An aspartate on one of the target's helices is the landmark of this site, a negative charge at the edge of a strip of valine, alanine and leucine. The target is a bacterial aspartate aminotransferase family protein, and the binder is a 126-residue nanobody.

Target sequence: MELSRRFRALKLWLSLQYHGRRAFRAAIRRDLDHAVALALAVDVHPDLELLAPVTLSAVCFRHRAKDNAAILKRMAARGRVYLSNATIGGQFALRACFVNHRTADDDVEAIVPEVIAAAEDLNV

Starting nanobody: QVQLVESGGGLVQAGGSLRLSCAVSGRISDIIIVGWFRQAPGKEREFVAGIHWRINITYVADSAKGRFTISRDNAKNSVYLQMDSLKPEDTALYYCAAPDLDFDPDGPYLLEYKYWGQGTQVTVSS

The predicted pose of the binder on its target:
Amino acid sequence: MELSRRFRALKLWLSLQYHGRRAFRAAIRRDLDHAVALALAVDVHPDLELLAPVTLSAVCFRHRAKDNAAILKRMAARGRVYLSNATIGGQFALRACFVNHRTADDDVEAIVPEVIAAAEDLNV
Amino acid sequence: QVQLVESGGGLVQAGGSLRLSCAVSGRISDIIIVGWFRQAPGKEREFVAGIHWRINITYVADSAKGRFTISRDNAKNSVYLQMDSLKPEDTALYYCAAPDLDFDPDGPYLLEYKYWGQGTQVTVSS
């Protein structure tokens, strides 16, 4: 009887993973759009670089030449776009997170310009 | 499945212009970005420009900045590459491409282009 219960739980778990994964992808398509859009904007910008493979939950990147912790603090003071941080291979990274469907398209469009404007504000 | 068909290539003199078109068909709902790439004889394929299908974000490689403009017409399911001030160095086979949205959830990169057109030749004479 124990094996039978384990097989039912496994079948239910596989069914939930299939239906949950499909529904999850449909519900997060907008977040995928945002992550891909940002990743491309970073990838083609000469002053920026991606620091990790792009995932559903995070786009991690940095300014190649400026203090990224100072950039993040300056962006918060500017108030247009809010990023978090991460440590990737010992480097301070800027981190955008797209997992709760609250980001507007305009916010994604503003991320790279705001990073660059914040970096330009830093003369030190 | 997504299908991509390029058109608009040809022979043009240096300083001239061409407009390439990429017609997209199949599962249009699977399109997230469309990129233009080019490959000159004996060289590796290189990125030229890209456009997000919904969000107003475009990407142009440094070699093409100021000369090439990418745009889309979602009513016609088409992406365009306007190429101005063409140089002999722009001579290449031009492809449009799109990623596969059926990503392995454990996959390392969302920007892997899997669907490719057959290409359209652009030849710029001096």

All structures and outcomes here are computed predictions, with nothing measured. Numbering is sequential along each chain and follows no antibody scheme.

At the start, CDR2 holds that aspartate, target D33, with a salt bridge from R54 and a hydrogen bond from H52 to its backbone. Binder I32, I33, F47, I57 and Y59 cover the nonpolar strip of target V36, A37, L40, A41 and V44, while CDR3 rests P108 on target P53. This design is our first lead, and substitutions carry forward only when a mutant improves on the current lead.

We begin with N56->Q + Y113->D. In CDR2, N56 makes a backbone hydrogen bond to target E109, while Y113 in CDR3 has no stable partner. This mutant is predicted to bind less avidly than the current lead. It cannot be placed reliably on the target, so there are no new contacts to explain the loss or assign it to either substitution.

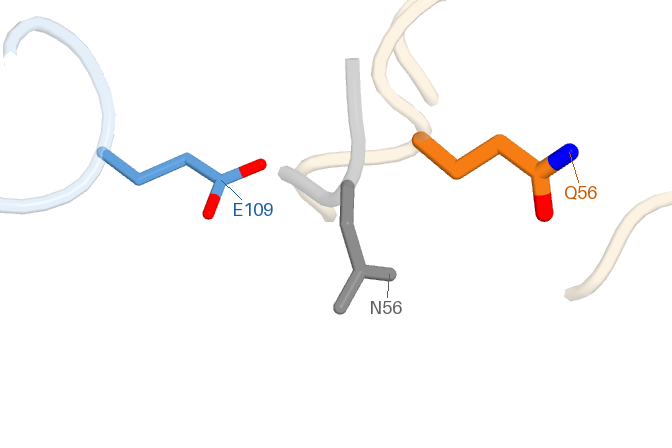
N56->Q near target E109, with the mutant overlaid on the earlier pose; in the close-ups, old side chains are gray, new ones orange and target residues blue. These views use one predicted model apiece and draw its polar contacts as dashes; some don't hold up in repeat predictions, and the text doesn't count them.

L101->F + F103->L + Y113->H changes three CDR3 residues, none in steady contact with the target. In this mutant, predicted recognition is essentially intact, and the current lead stays. The nanobody shifts, putting F101 on target V36 and L103 on target L32, while H113 remains free. Binder S29 and I31 lose their backbone hydrogen bonds to target R29, so gains and losses may cancel.

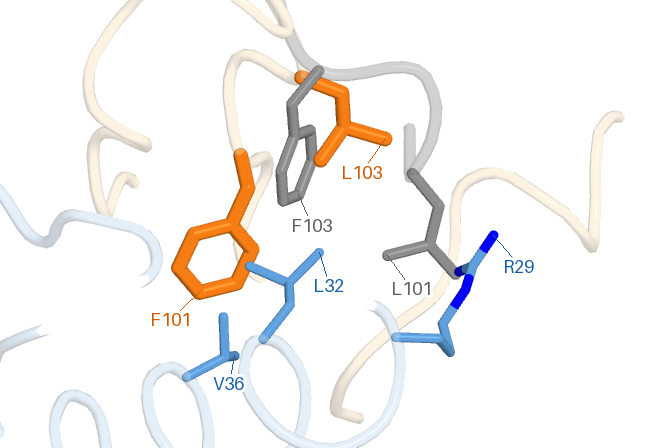
F103->L and L101->F, with target R29, L32 and V36.

Next the binder is changed by I31->Q + L110->V. I31 in CDR1 has a backbone hydrogen bond to target R29, and L110 in CDR3 grazes target V54. The prediction is no net effect on binding. In a shifted pose, Q31 lies against target R29 and D33, and V110 has no lasting contact. Binder I32 and I33 both come off target V36, which may offset whatever the glutamine adds.

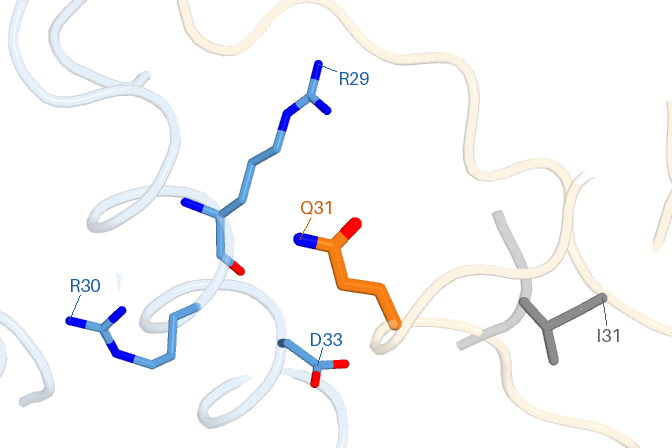
I31->Q beside target R29, R30 and D33, with the old binder overlaid on the new pose.

In I32->V + G107->S + L110->R, the CDR1 isoleucine being replaced sits against target L32, D33 and V36. In CDR3, G107 has no regular contact and L110 only brushes target V54. With these substitutions in place, modelled binding is stronger, and the mutant becomes the current lead.

The pose moves: V32 keeps only target V36, S107 stays free, and R110 leans on target P53. Binder Y59 gains packing against target A37, while binder R54 loses a salt bridge to target D105. An added arginine plausibly suits this rather acidic site, but the three substitutions arrive together and none can take the credit alone.

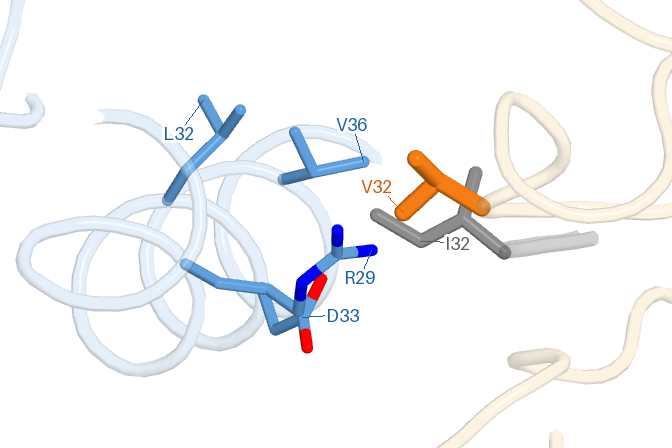
I32->V, with target R29, L32, D33 and V36.

P108->N replaces the CDR3 proline that rests on P53 in a target loop. The binder with this substitution is expected to bind more avidly, and it takes over as the current lead. N108 hydrogen-bonds to E49 on a target strand, and as the nanobody resettles, its N56 and T58 gain backbone hydrogen bonds to target D105 and E109, respectively. Asparagine offers a polar amide and frees the backbone from proline's ring, and either could underlie the gain.

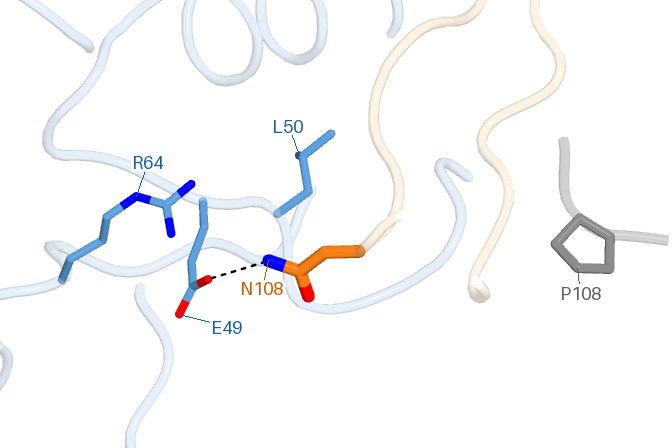
P108->N near target E49, L50 and R64, with the old binder overlaid on the new pose.

Y109->V alters the neighboring CDR3 residue, whose ring now lies along target L50, L51, A52 and P53. In this mutant, predicted recognition of the target is poorer. Valine reaches only target V54, and in the altered pose binder F103 leaves target L50 and binder L111 loses its backbone hydrogen bond to target D43. A short, branched side chain probably cannot span the loop as tyrosine does.

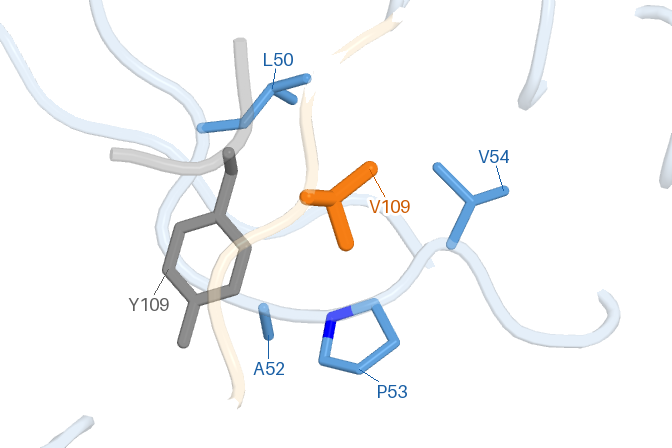
Y109->V with target L50, A52, P53 and V54, the old binder overlaid on the new pose.

Back in CDR1, the binder is changed by S29->D, at a serine that no longer has a steady target contact. What follows is a predicted impairment of binding. The aspartate only skims target R29, without forming a salt bridge. The pose shifts, and CDR2 loses contacts, including I55 with target H34 and the N56 backbone bond to target D105, so the cost may be indirect.

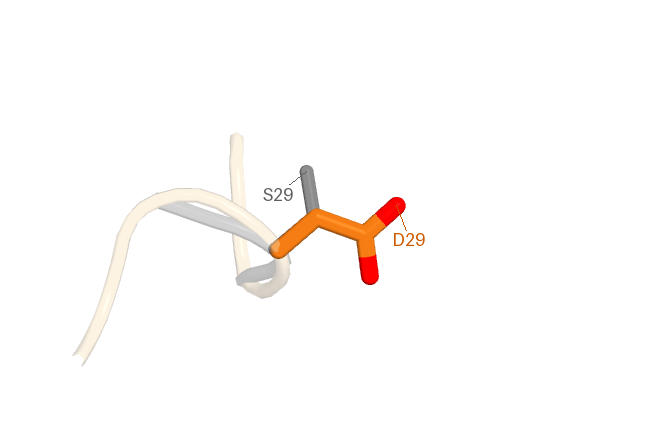
S29->D, with the old binder overlaid on the new pose and no target residue near enough to draw.

F103->H + L111->R involves two CDR3 contacts: F103 sits against target L50 and V54, and L111 both touches target D43 and makes a backbone hydrogen bond to it. With the pair in place, computed binding is weaker than for the current lead. R111 forms a salt bridge to target D43, but the backbone bond is gone, H103 finds no stable partner, and binder Y109 slips off target L51 and A52. The new charge pair apparently does not repay those losses.

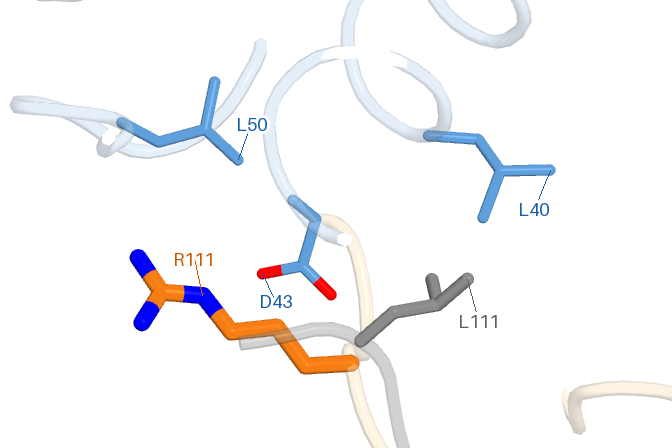
L111->R, with target L40, D43 and L50.

R110->L restores the original leucine where the current lead's arginine now makes a salt bridge with target D43. This binder is predicted to bind far less avidly, and no dependable pose emerges. Leucine cannot pair with a carboxylate, and since nothing else is substituted, the result suggests that this salt bridge is an important anchor for CDR3.

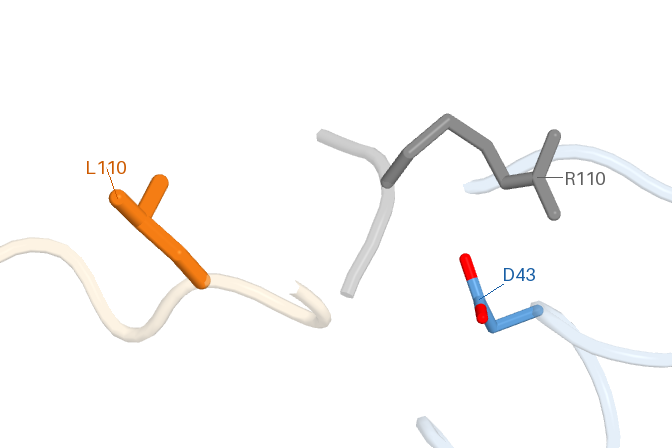
R110->L beside target D43, with the mutant overlaid on the earlier pose.

L101->E + P105->L stays within CDR3, where L101 touches target V36 and P105 has no settled contact. In this mutant, predicted recognition is better, making it the current lead. L105 nestles against target L50 and A52. E101 has no steady partner, but binder F103 takes over the contact with target V36. The backbone bonds from binder N56 and T58 are lost, so the new nonpolar packing may be worth more, though the effects of the two substitutions cannot be separated.

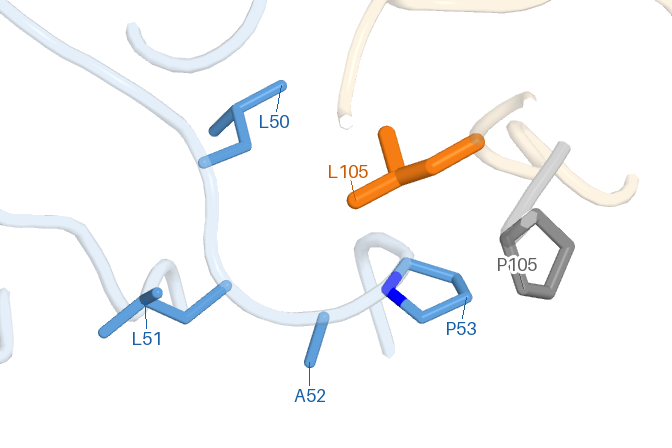
P105->L, with target L50, L51, A52 and P53.

The binder is now changed by F103->G, removing the ring that lies against target V36 and V54. The expected consequence is impaired binding. Glycine scarcely reaches target V54, and new contacts elsewhere, such as binder F47 on target L40 and binder L105 on target P53, do not compensate. The phenylalanine probably fills a nonpolar space between helix and loop, and glycine may also loosen CDR3.

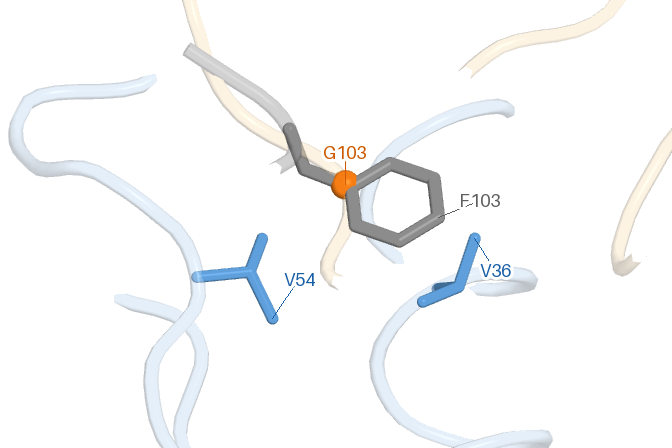
F103->G, with target V36 and V54.

I33->R + L111->K replaces the CDR1 isoleucine covering target V36 and L40, along with the CDR3 leucine lying against target D43. With both in place, predicted binding is far weaker than for the current lead. The model gives no trustworthy pose. Forcing a charge onto the nonpolar strip is a likely cause, although the lysine may contribute too.

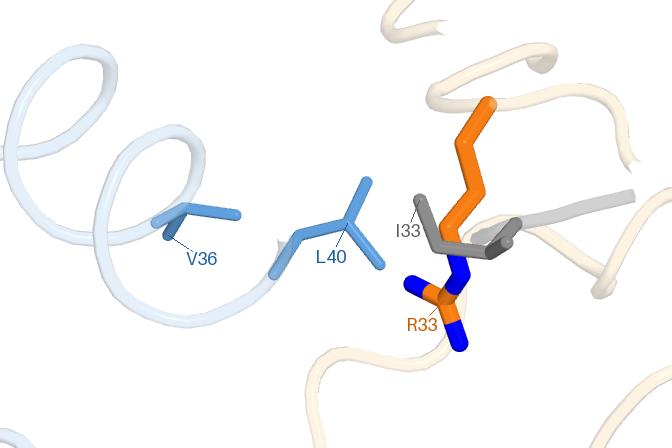
I33->R, with target V36 and L40.

I33->V + I55->L + D106->T makes a substitution in each CDR. I33 contacts target V36 and L40, I55 contacts target D33, and D106 has no consistent partner. This mutant is expected to bind about as avidly as the current lead and is not kept. V33 retains only target L40, L55 adds target H34, and T106 remains free. The two aliphatic swaps seem to preserve enough of the original packing.

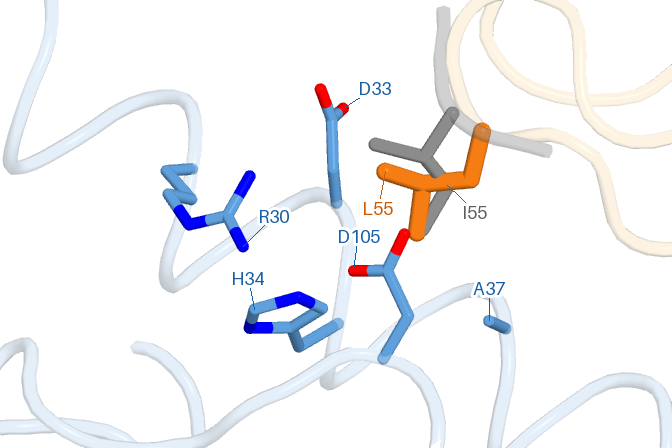
I55->L, with target R30, D33, H34, A37 and D105.

F103->S + Y109->P + L111->G returns to CDR3. F103 lies on target V36 and V54, Y109 by now only brushes target D43, E49 and L50, and L111 holds target D43. In this mutant, computed recognition is far poorer, with no reliable placement on the target. Losing three large side chains while adding a proline and a glycine could disrupt both the packing and the shape of the loop.

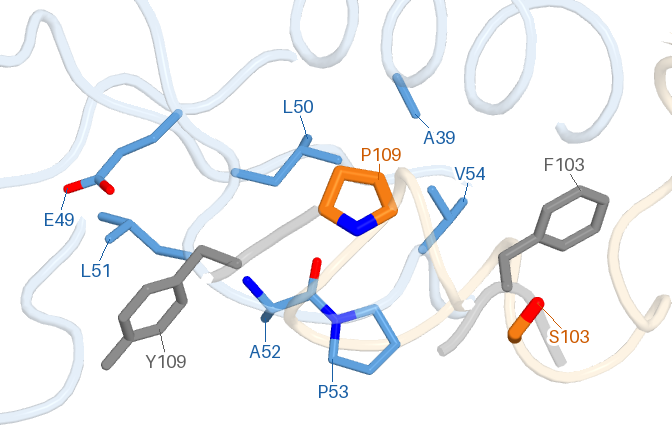
Y109->P and F103->S near target A39 and E49 through V54, with the mutant overlaid on the earlier pose.

With V32->I, the binder regains its starting residue at a CDR1 position where valine touches target V36. No net effect on binding is predicted, so valine stays. Isoleucine keeps that contact and adds target L32, apparently to little benefit. This hints that the earlier gain from I32->V + G107->S + L110->R came mainly from CDR3, though the background has since changed.

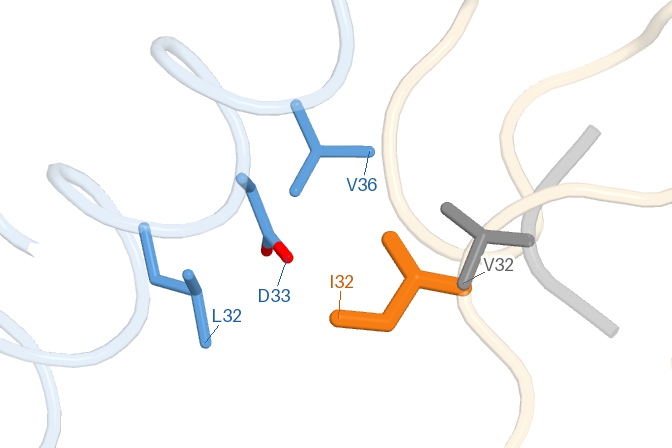
V32->I, with target L32, D33 and V36.

In R110->Y + Y113->V, the outgoing arginine grips target D43 through a salt bridge and a hydrogen bond to its backbone, while Y113 just grazes target L40. With these substitutions in place, modelled binding is far weaker than for the current lead, and the pose is too uncertain to read. Tyrosine, like leucine, lacks the positive charge, which fits the earlier loss at position 110, although Y113->V may share the blame.

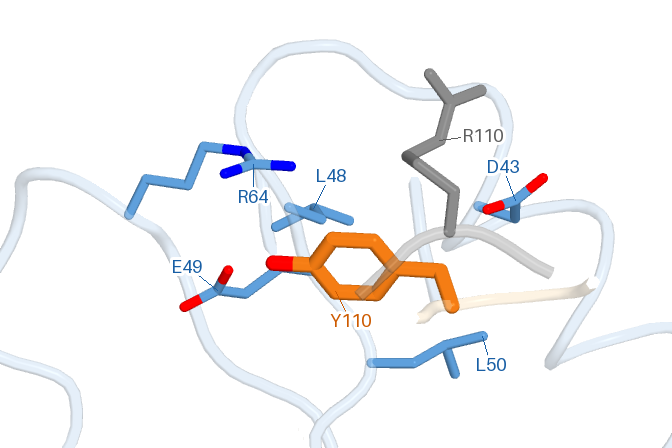
R110->Y near target D43, L48, E49, L50 and R64, with the mutant overlaid on the earlier pose.

The best design overall therefore carries I32->V + L101->E + P105->L + G107->S + P108->N + L110->R. It is predicted to bind far better than the starting nanobody, with moderate confidence in the modelled interface.

Final nanobody: QVQLVESGGGLVQAGGSLRLSCAVSGRISDIVIVGWFRQAPGKEREFVAGIHWRINITYVADSAKGRFTISRDNAKNSVYLQMDSLKPEDTALYYCAAPDEDFDLDSNYRLEYKYWGQGTQVTVSS

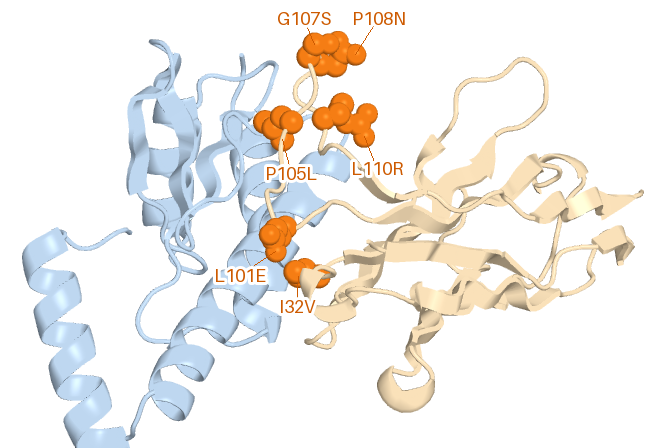
The whole final complex, with the target pale blue, the binder pale orange and side chains that differ from the start as orange spheres.

The predictions favor a binder that covers the target's nonpolar strip and pairs an arginine with the aspartate at each end. The clearest case is binder R110 at target D43, supported by the backbone hydrogen bond from L111. Binder H52 and R54 hold target D33, while binder F47, I57 and Y59 line the helices, though none of these five is tested by substitution. Over target V36 and L40, binder positions 32 and 33 suit aliphatic side chains, with either valine or isoleucine tolerated.

Toward the target's loop, the predictions favor nonpolar bulk in CDR3: F103 between target V36 and V54, tyrosine over valine at 109, and L105, tested only alongside E101, against target L50 and A52. Asparagine is preferred to proline at binder position 108, although its hydrogen bond is not among the final contacts. The things to avoid are removing the charge at binder position 110, stripping the ring from 103 or 109, and placing aspartate at 29. Positive charges at binder positions 33 and 111 also look unfavorable, but that evidence comes only from combined substitutions.